# Fitting a helical minibinder to a fatty acid-binding protein-like target

How can a binder cover greasy side chains when charged ones lie right beside them? That is the problem at this site on a fatty acid-binding protein-like target from Onthophagus taurus, where leucines, isoleucines and phenylalanines mingle with acidic and basic residues. Burying nonpolar surface is generally favorable, while burying a charge without a partner is costly.

All structures and binding outcomes here are computed, and none has been tested by experiment. Each mutant carries one swap in the 93-residue binder and is compared with the baseline, the best design so far.

Target: MALLAGKYQFERNEKYFEYLKSLGPEVSDEIASKLDGSKPTIDVVIDGNVCNISSSAGRGQKFTFGETFDEELFPGITVKTTATLNGNKVEVQSVFGDGRSGSRVFEFSDGGLIIHYSNAKGSGKRFFKRV

Starting binder: GALRRAMRFYRILKRSIEVLRREGEEDQAETLQILLRQFARALRRILRENPGDAERIDRLLEALMNVTGIILQEEGGSAALDYERIAAEVDAQ

Folding the sequences together gives this model.
């Protein structure tokens, strides 16, 4: 799975600010603008069916493709998440305790990674170049 | 209930801000502080209008928990937080 594993450097966003605002009215323009302006790196490590995707200073999460796990959002708060490998895509579905859900798709290519974010009210993308 | 979960989120966020500042992660701490103020204001409004509105409290909580997760995962600084210790400290209060 060498094509997925690697390091990826941020390039640009497409409608990421709008996606962040779609998460709820309490997401201020100030916070959305700060996050829209971030330039993380992504590190993908794969060992068999076990994957760890992390951002530059983030904690990362280990998971097994196809198996639901508790994804840690922050201390003491988890969501139920399943990530499936489908060709060049890692499709991630998360469900909160109240039943609301969201999705992310990590689309890999030889030179890059596009993260697609979506929910019922909005969508956006972050583009990364493989380094 | 929803209010209990919301108050737990508030306490976790407050403690996380304290830890981030102690560890020198001031940019992250300030971002979470802004979010904490927005959360507190929104929750007080809901409780004033209808304290039994569990669905509205849950939607507020989900939105802010999602954004908090993005902040910690994508902006850095989360490595300075011991998630299990912070959760345990809050739950012992």
């Amino acid at each position: 799975m060498a094509l997925l594993a690697g390091k990826y450097q941020f390039e640009r966003n497409e409608k990421y600010f709008e996606y962040l605002k779609s998460l709820g009215p309490e997401v201020s323009d100030e916070i959305a603008s700060k996050l829209d302006g971030s330039k993380p790196t992504i590190d993908v490590v794969i060992d068999g069916n076990v994957c760890n995707i992390s951002s530059s200073a983030g904690r990362g999460q280990k998971f097994t493709f196809g198996e639901t796990f508790d994804e840690e959002l922050f201390p003491g708060i988890t969501v139920k998440t399943t990530a499936t490998l489908n060709g060049n895509k890692v499709e991630v579905q998360s469900v909160f305790g109240d039943g609301r859900s969201g999705s992310r798709v990590f689309e890999f290519s030889d030179g890059g990674l596009i993260i697609h974010y979506s929910n019922a009210k909005g969508s956006g993308k972050r583009f990364f170049k493989r380094v | 209930g929803a209010l209990r979960r919301a108050m737990r989120f508030y306490r976790i966020l407050k403690r996380s801000i304290e830890v981030l500042r102690r560890e020198g992660e001031e940019d992250q701490a300030e971002t979470l502080q802004i979010l904490l103020r927005q959360f507190a204001r929104a929750l007080r409004r809901i409780l004033r209008e209808n304290p039994g509105d569990a669905e509205r409290i849950d939607r507020l909580l989900e939105a802010l928990m999602n954004v908090t997760g993005i902040i910690l995962q994508e902006e850095g600084g989360s490595a300075a937080l011991d998630y299990e210790r912070i959760a345990a400290e809050v739950d012992a209060q």

## Helix 2 and the target's S28 to I31

What does I34H do in the binder's second helix?

Prediction: Binding stays about the same. Isoleucine rests against the target's E30 and I31. Histidine keeps the I31 contact and hydrogen-bonds to the target's S28, but the binder's Q38 loses its own bond to that serine, so one donor may simply replace another.

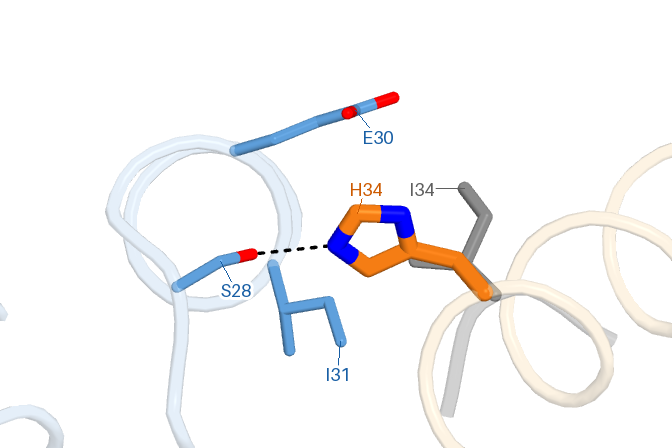
I34H beside the target's S28, E30 and I31, with the old side chain in gray, the new one in orange and target residues in blue. Throughout, dashed lines are the polar contacts of just the one model drawn; only those that persist from model to model count as bonds in the text.

What about a positive charge there, with I34K?

Prediction: The swap is neutral for binding. Lysine forms a salt bridge with the target's E30 but gives up I31, and the binder's Q38 again loses its hydrogen bond. The ion pair plausibly only repays those losses. The baseline keeps I34.

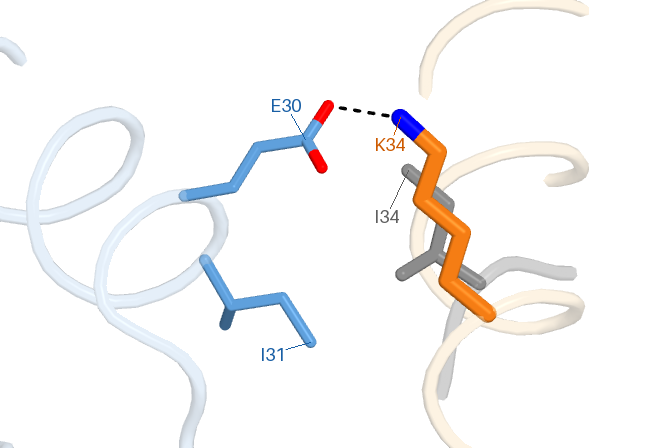
I34K with the target's E30 and I31.

## Helix 3 and the acidic rim

How does M65F, in the third helix, fare?

Prediction: No real change in binding is expected. Methionine touches the target's F74 and I77, whereas the stiffer phenylalanine retains only I77. The ring adds no new partner.

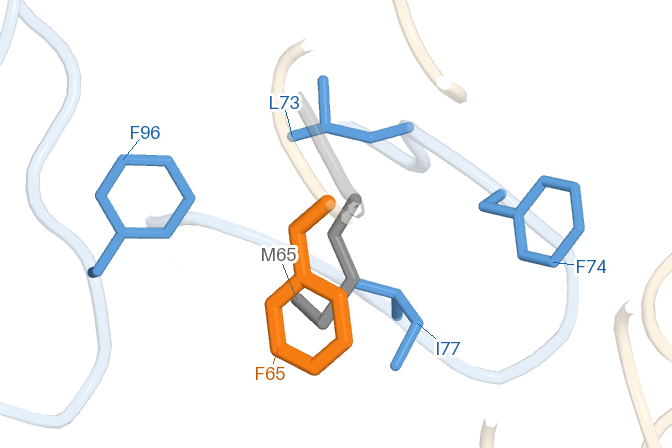
M65F among the target's L73, F74, I77 and F96.

What follows from removing a charge on that helix with D58N?

Prediction: Binding is essentially unaffected. Aspartate has no lasting contact with the target, and asparagine only grazes the target's D98. The position is probably too peripheral for its charge to matter.

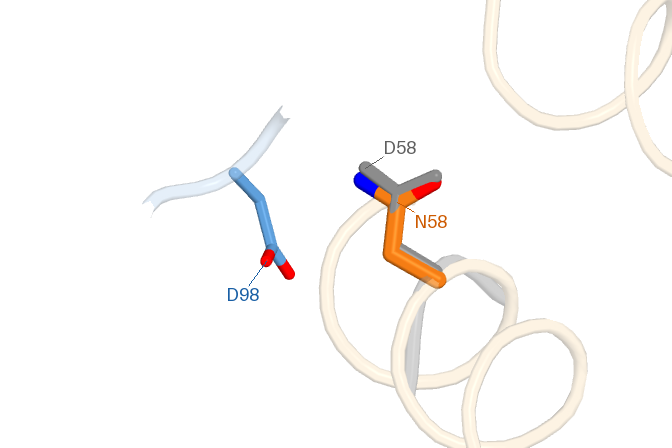
D58N near the target's D98.

What happens when Q38E adds a charge to helix 2?

Prediction: The mutant is level with the baseline. Glutamate preserves glutamine's hydrogen bond to the target's S28, while placing a negative charge near the target's E30. Water may screen the repulsion.

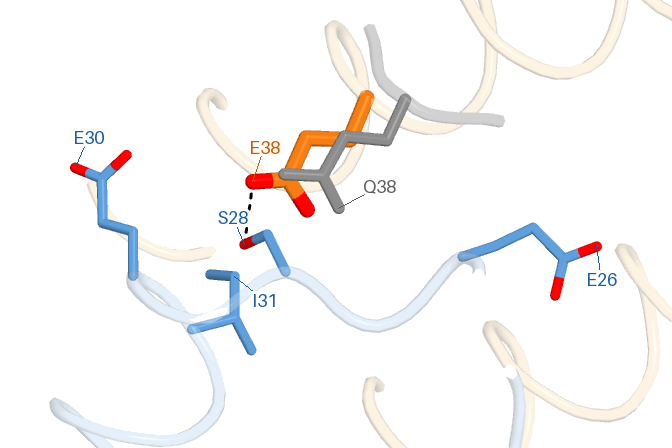
Q38E with the target's E26, S28, E30 and I31.

Does shortening an acid in helix 3, with E62D, matter?

Prediction: Binding hardly moves. Glutamate forms a salt bridge with the target's R100, close to the like-charged D98. Aspartate loses the bridge, still touches R100, adds the target's F96 and remains near D98. That ion pair appears dispensable.

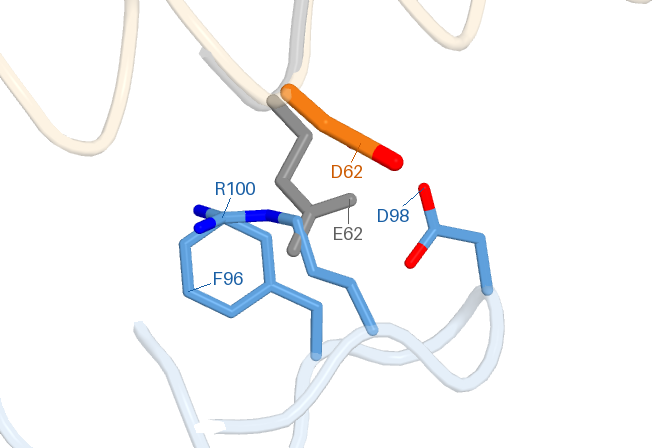
E62D beside the target's F96, D98 and R100.

And shortening an amide, with Q38N?

Prediction: This too leaves binding much as it was. Asparagine loses the hydrogen bond to the target's S28 and only brushes S28 and E30. The binder repositions and its R37 pairs with the target's E30, perhaps compensating.

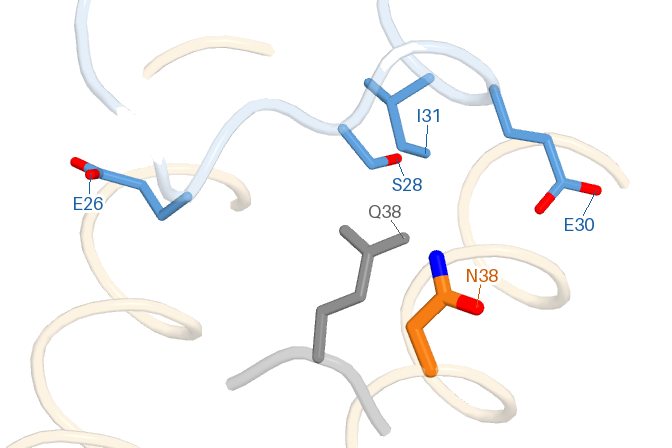
Q38N with the target's E26, S28, E30 and I31.

## The nonpolar face of the target's helices

What does an extra carbon do in V67I?

Prediction: The swap neither improves nor impairs binding. In helix 3, valine contacts the target's L23 and V27, while isoleucine contacts V27, I31 and L35. The binder's E74 also loses a hydrogen bond to the target's Y117, so contacts are redistributed without evident benefit.

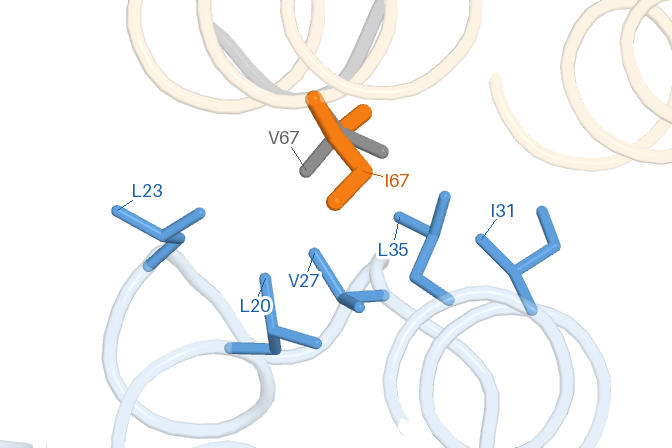
V67I among the target's L20, L23, V27, I31 and L35.

One turn along, does I70L make a difference?

Prediction: Binding is comparable. Both isomers lean on the target's L35, which suggests that the placement of the branch matters little here.

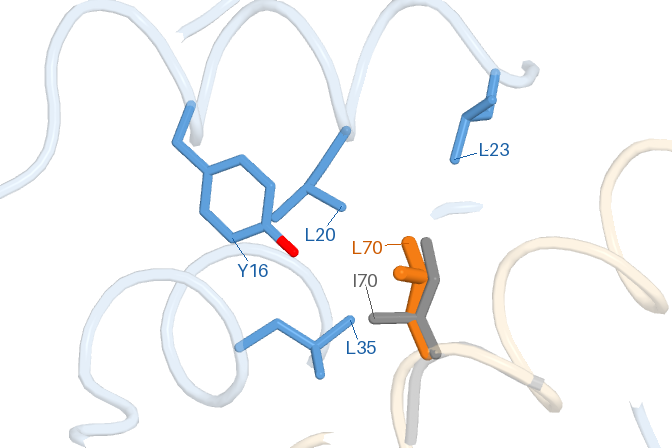
I70L with the target's Y16, L20, L23 and L35.

How does the reverse exchange, L35I, fare in the binder's helix 2?

Prediction: It makes no appreciable difference to binding. Either side chain meets the target's I31, preserving a nonpolar pairing. The starting design is still the baseline.

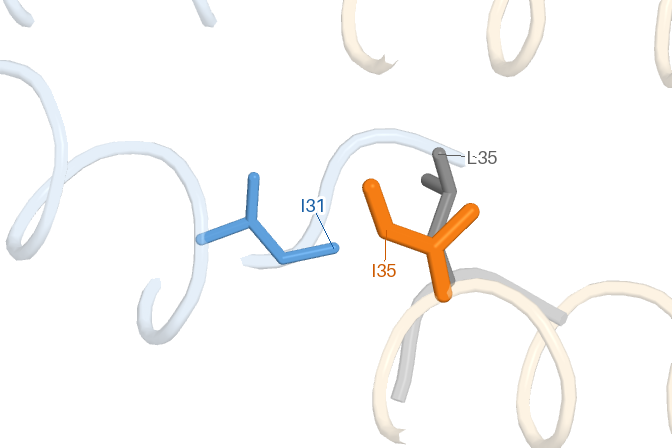
L35I against the target's I31.

## Around the target's F74

What does a larger ring do in helix 4, with Y83W?

Prediction: The swap is predicted to improve binding. Tyrosine lies against the target's R59, E72, F74 and P75. Tryptophan keeps F74 and P75, leaves the two charged residues, and both touches L73 and hydrogen-bonds to its backbone. An indole offers a broad nonpolar face plus an NH donor, which probably suits this greasy stretch with its available backbone.

The whole binder also shifts. Its L13 reaches the target's F74, its E30 meets the target's K34, and its R8 leaves the target's G76, so the gain may not be purely local. This mutant becomes the baseline.

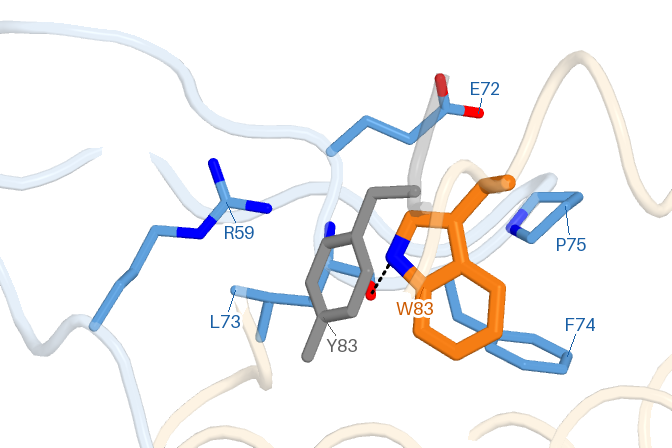
Y83W with the target's R59, E72, L73, F74 and P75.

With W83 in place, what does trimming helix 3 by L72A do?

Prediction: Binding holds roughly steady. Leucine contacts the target's F74, while alanine scarcely reaches the target's L73. The binder's W83 also loses its contact and hydrogen bond with L73, so that particular bond is unlikely to be tryptophan's whole advantage.

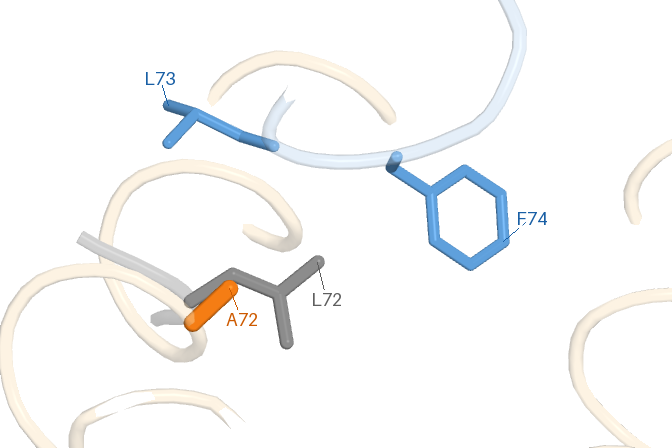
L72A near the target's L73 and F74.

## Helices 1 and 2

How does the binder respond to L35K?

Prediction: Lysine is predicted to impair binding. The baseline's leucine only skims the target's I31. Lysine presses against it and hydrogen-bonds to the backbone of the target's E26, but the binder's D27 loses its salt bridge to the target's K34, and the binder's Q38 its bond to the target's S28. Since isoleucine is tolerated earlier, a charge beside this nonpolar surface is a likely cost. The baseline keeps leucine.

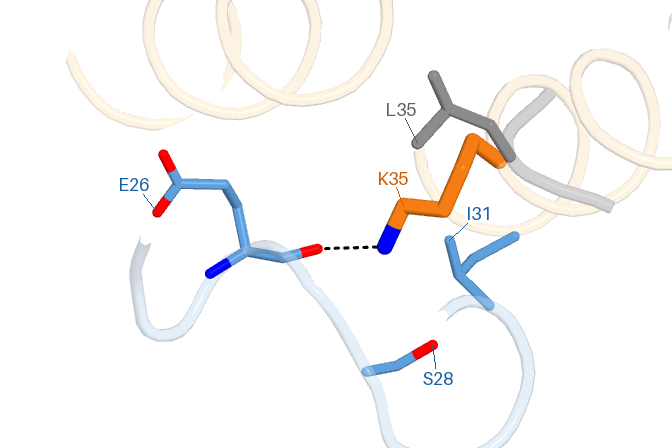
L35K with the target's E26, S28 and I31.

What does I12W do in the first helix?

Prediction: This swap is predicted to impair binding severely. Both side chains touch the target's F74, but tryptophan displaces the binder. The binder's L13 comes off F74, its E30 leaves the target's K34, and its Q38 loses a bond to the target's E30. New contacts elsewhere do not make up for this. The indole is probably too bulky here, and I12 stays.

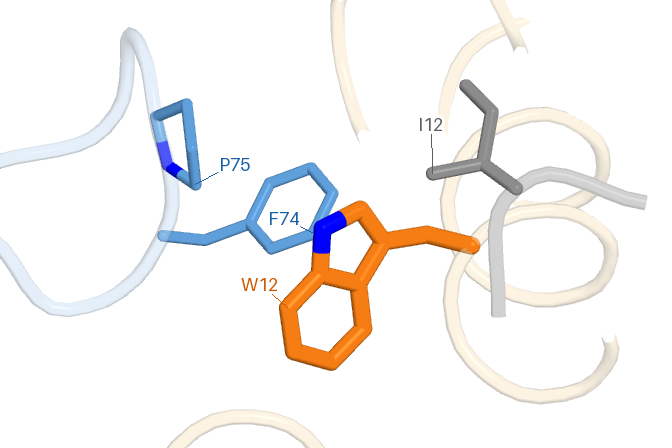
I12W beside the target's F74 and P75.

## The later turns of helix 3

What comes of replacing an acid with a ring in E74Y?

Prediction: Binding remains near the baseline's level. Glutamate touches and hydrogen-bonds to the target's Y16. Tyrosine bonds to the target's Y19 instead and lies against Y19, R104 and Y117. Elsewhere the binder's Q38 and N66 each lose a hydrogen bond, possibly cancelling the added packing. E74 is retained.

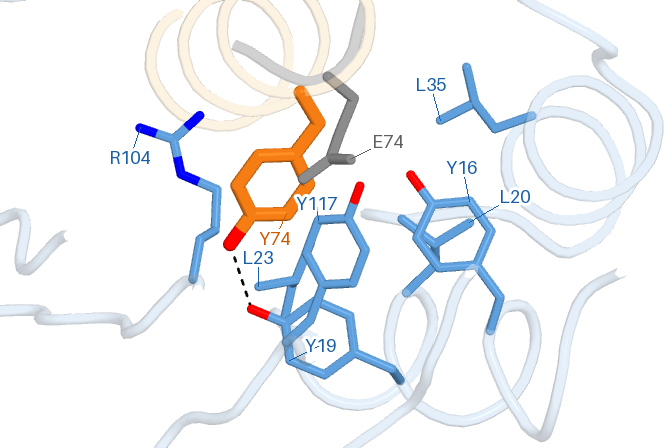
E74Y among the target's Y16, Y19, L20, L23, L35, R104 and Y117.

How does V67I fare on the baseline that carries W83?

Prediction: Here it is predicted to impair binding sharply. Valine now sits against the target's E26 and V27, as does isoleucine. The binder's N66 loses its hydrogen bond to E26, and its E74 moves from the target's Y16 to Y117. These changes do not fully explain so large a drop. The shifted pose may leave less room for a swap that is harmless in the starting design. Valine stays.

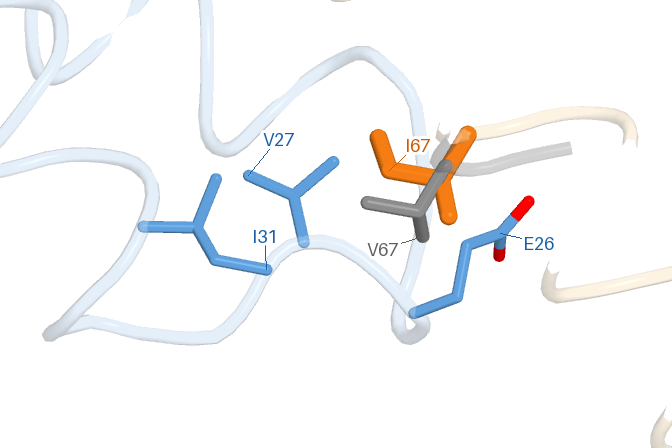
V67I with the target's E26, V27 and I31.

What is the effect of E75Y?

Prediction: Tyrosine is predicted to improve binding. Glutamate lies on the target's L35, and tyrosine covers both L35 and A57. An uncharged ring plausibly suits these nonpolar partners better than a carboxylate. The binder's E74 also gains a salt bridge to the target's R104, although its G77 loses a backbone hydrogen bond to the target's R59. The baseline now carries Y75 and W83.

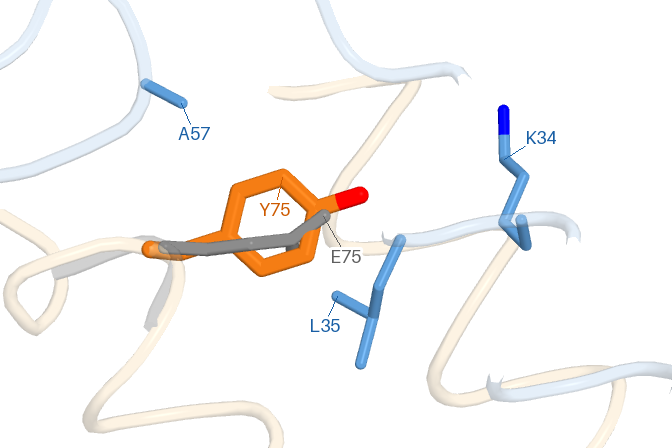
E75Y beside the target's K34, L35 and A57.

## The edges of the site

What does Q38E do in this setting?

Prediction: Binding is again little changed. Glutamine hydrogen-bonds to the target's S28 and E30. Glutamate keeps only the S28 bond and faces a like charge in E30, apparently at little cost.

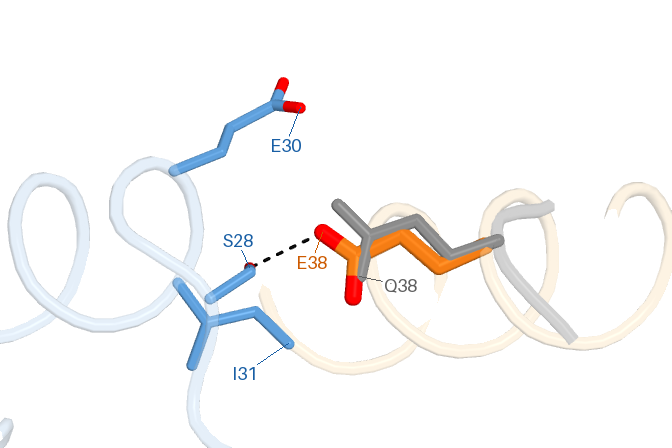
Q38E with the target's S28, E30 and I31.

And E25L, in the loop before helix 2?

Prediction: The mutant ties with the baseline. Glutamate makes only glancing contact with the target's A57 and G58, whereas leucine settles against G58 and R59. A glycine and an arginine probably offer too little sheltered nonpolar surface to reward it, and E25 remains.

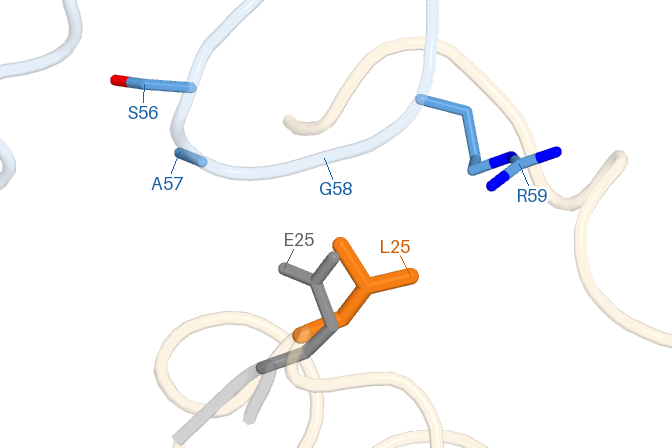
E25L near the target's S56, A57, G58 and R59.

## What this target wants

The best design carries Y83W and E75Y. It is predicted to bind far better than the start, with a confidently modelled interface.

Final binder: GALRRAMRFYRILKRSIEVLRREGEEDQAETLQILLRQFARALRRILRENPGDAERIDRLLEALMNVTGIILQEYGGSAALDWERIAAEVDAQ

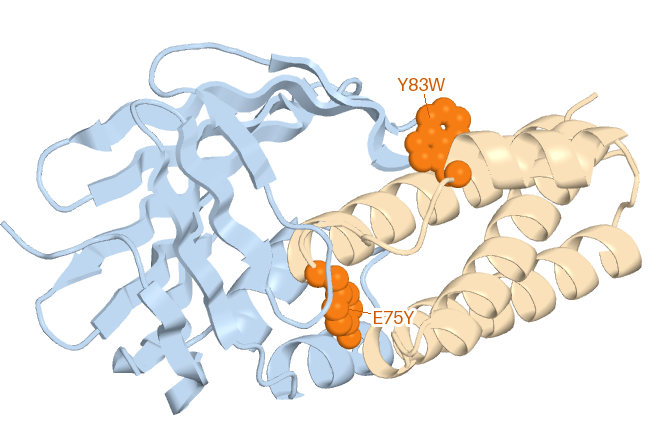
The final complex, with the target in pale blue, the binder in pale orange and the side chains that differ from the start as orange spheres.

The predictions favor nonpolar coverage of two areas. The target's F74 is surrounded by the binder's F9, I12, L13, S16, T68, L72 and W83, with the tryptophan also spanning E72 to P75 and bonding to the target's backbone. The target's helical face, from L23 to L35, takes the binder's T31, I34, V67, I70 and I71, while Y75 bridges the target's L35 and A57.

Large aromatics are favored at binder positions 75 and 83, a modest aliphatic side chain at 12, valine at 67 and leucine or isoleucine at 35. Polar contacts border this packing: the binder's D27 and E30 pair with the target's K34, and its E74 with the target's R104. Swaps at binder positions 25, 34, 38, 58 and 62 bring little predicted change, even when they add or remove a salt bridge or hydrogen bond.

The predictions argue against tryptophan at 12, lysine at 35 and, once W83 is present, isoleucine at 67. A swap tolerated in one pose needs checking again when the binder moves.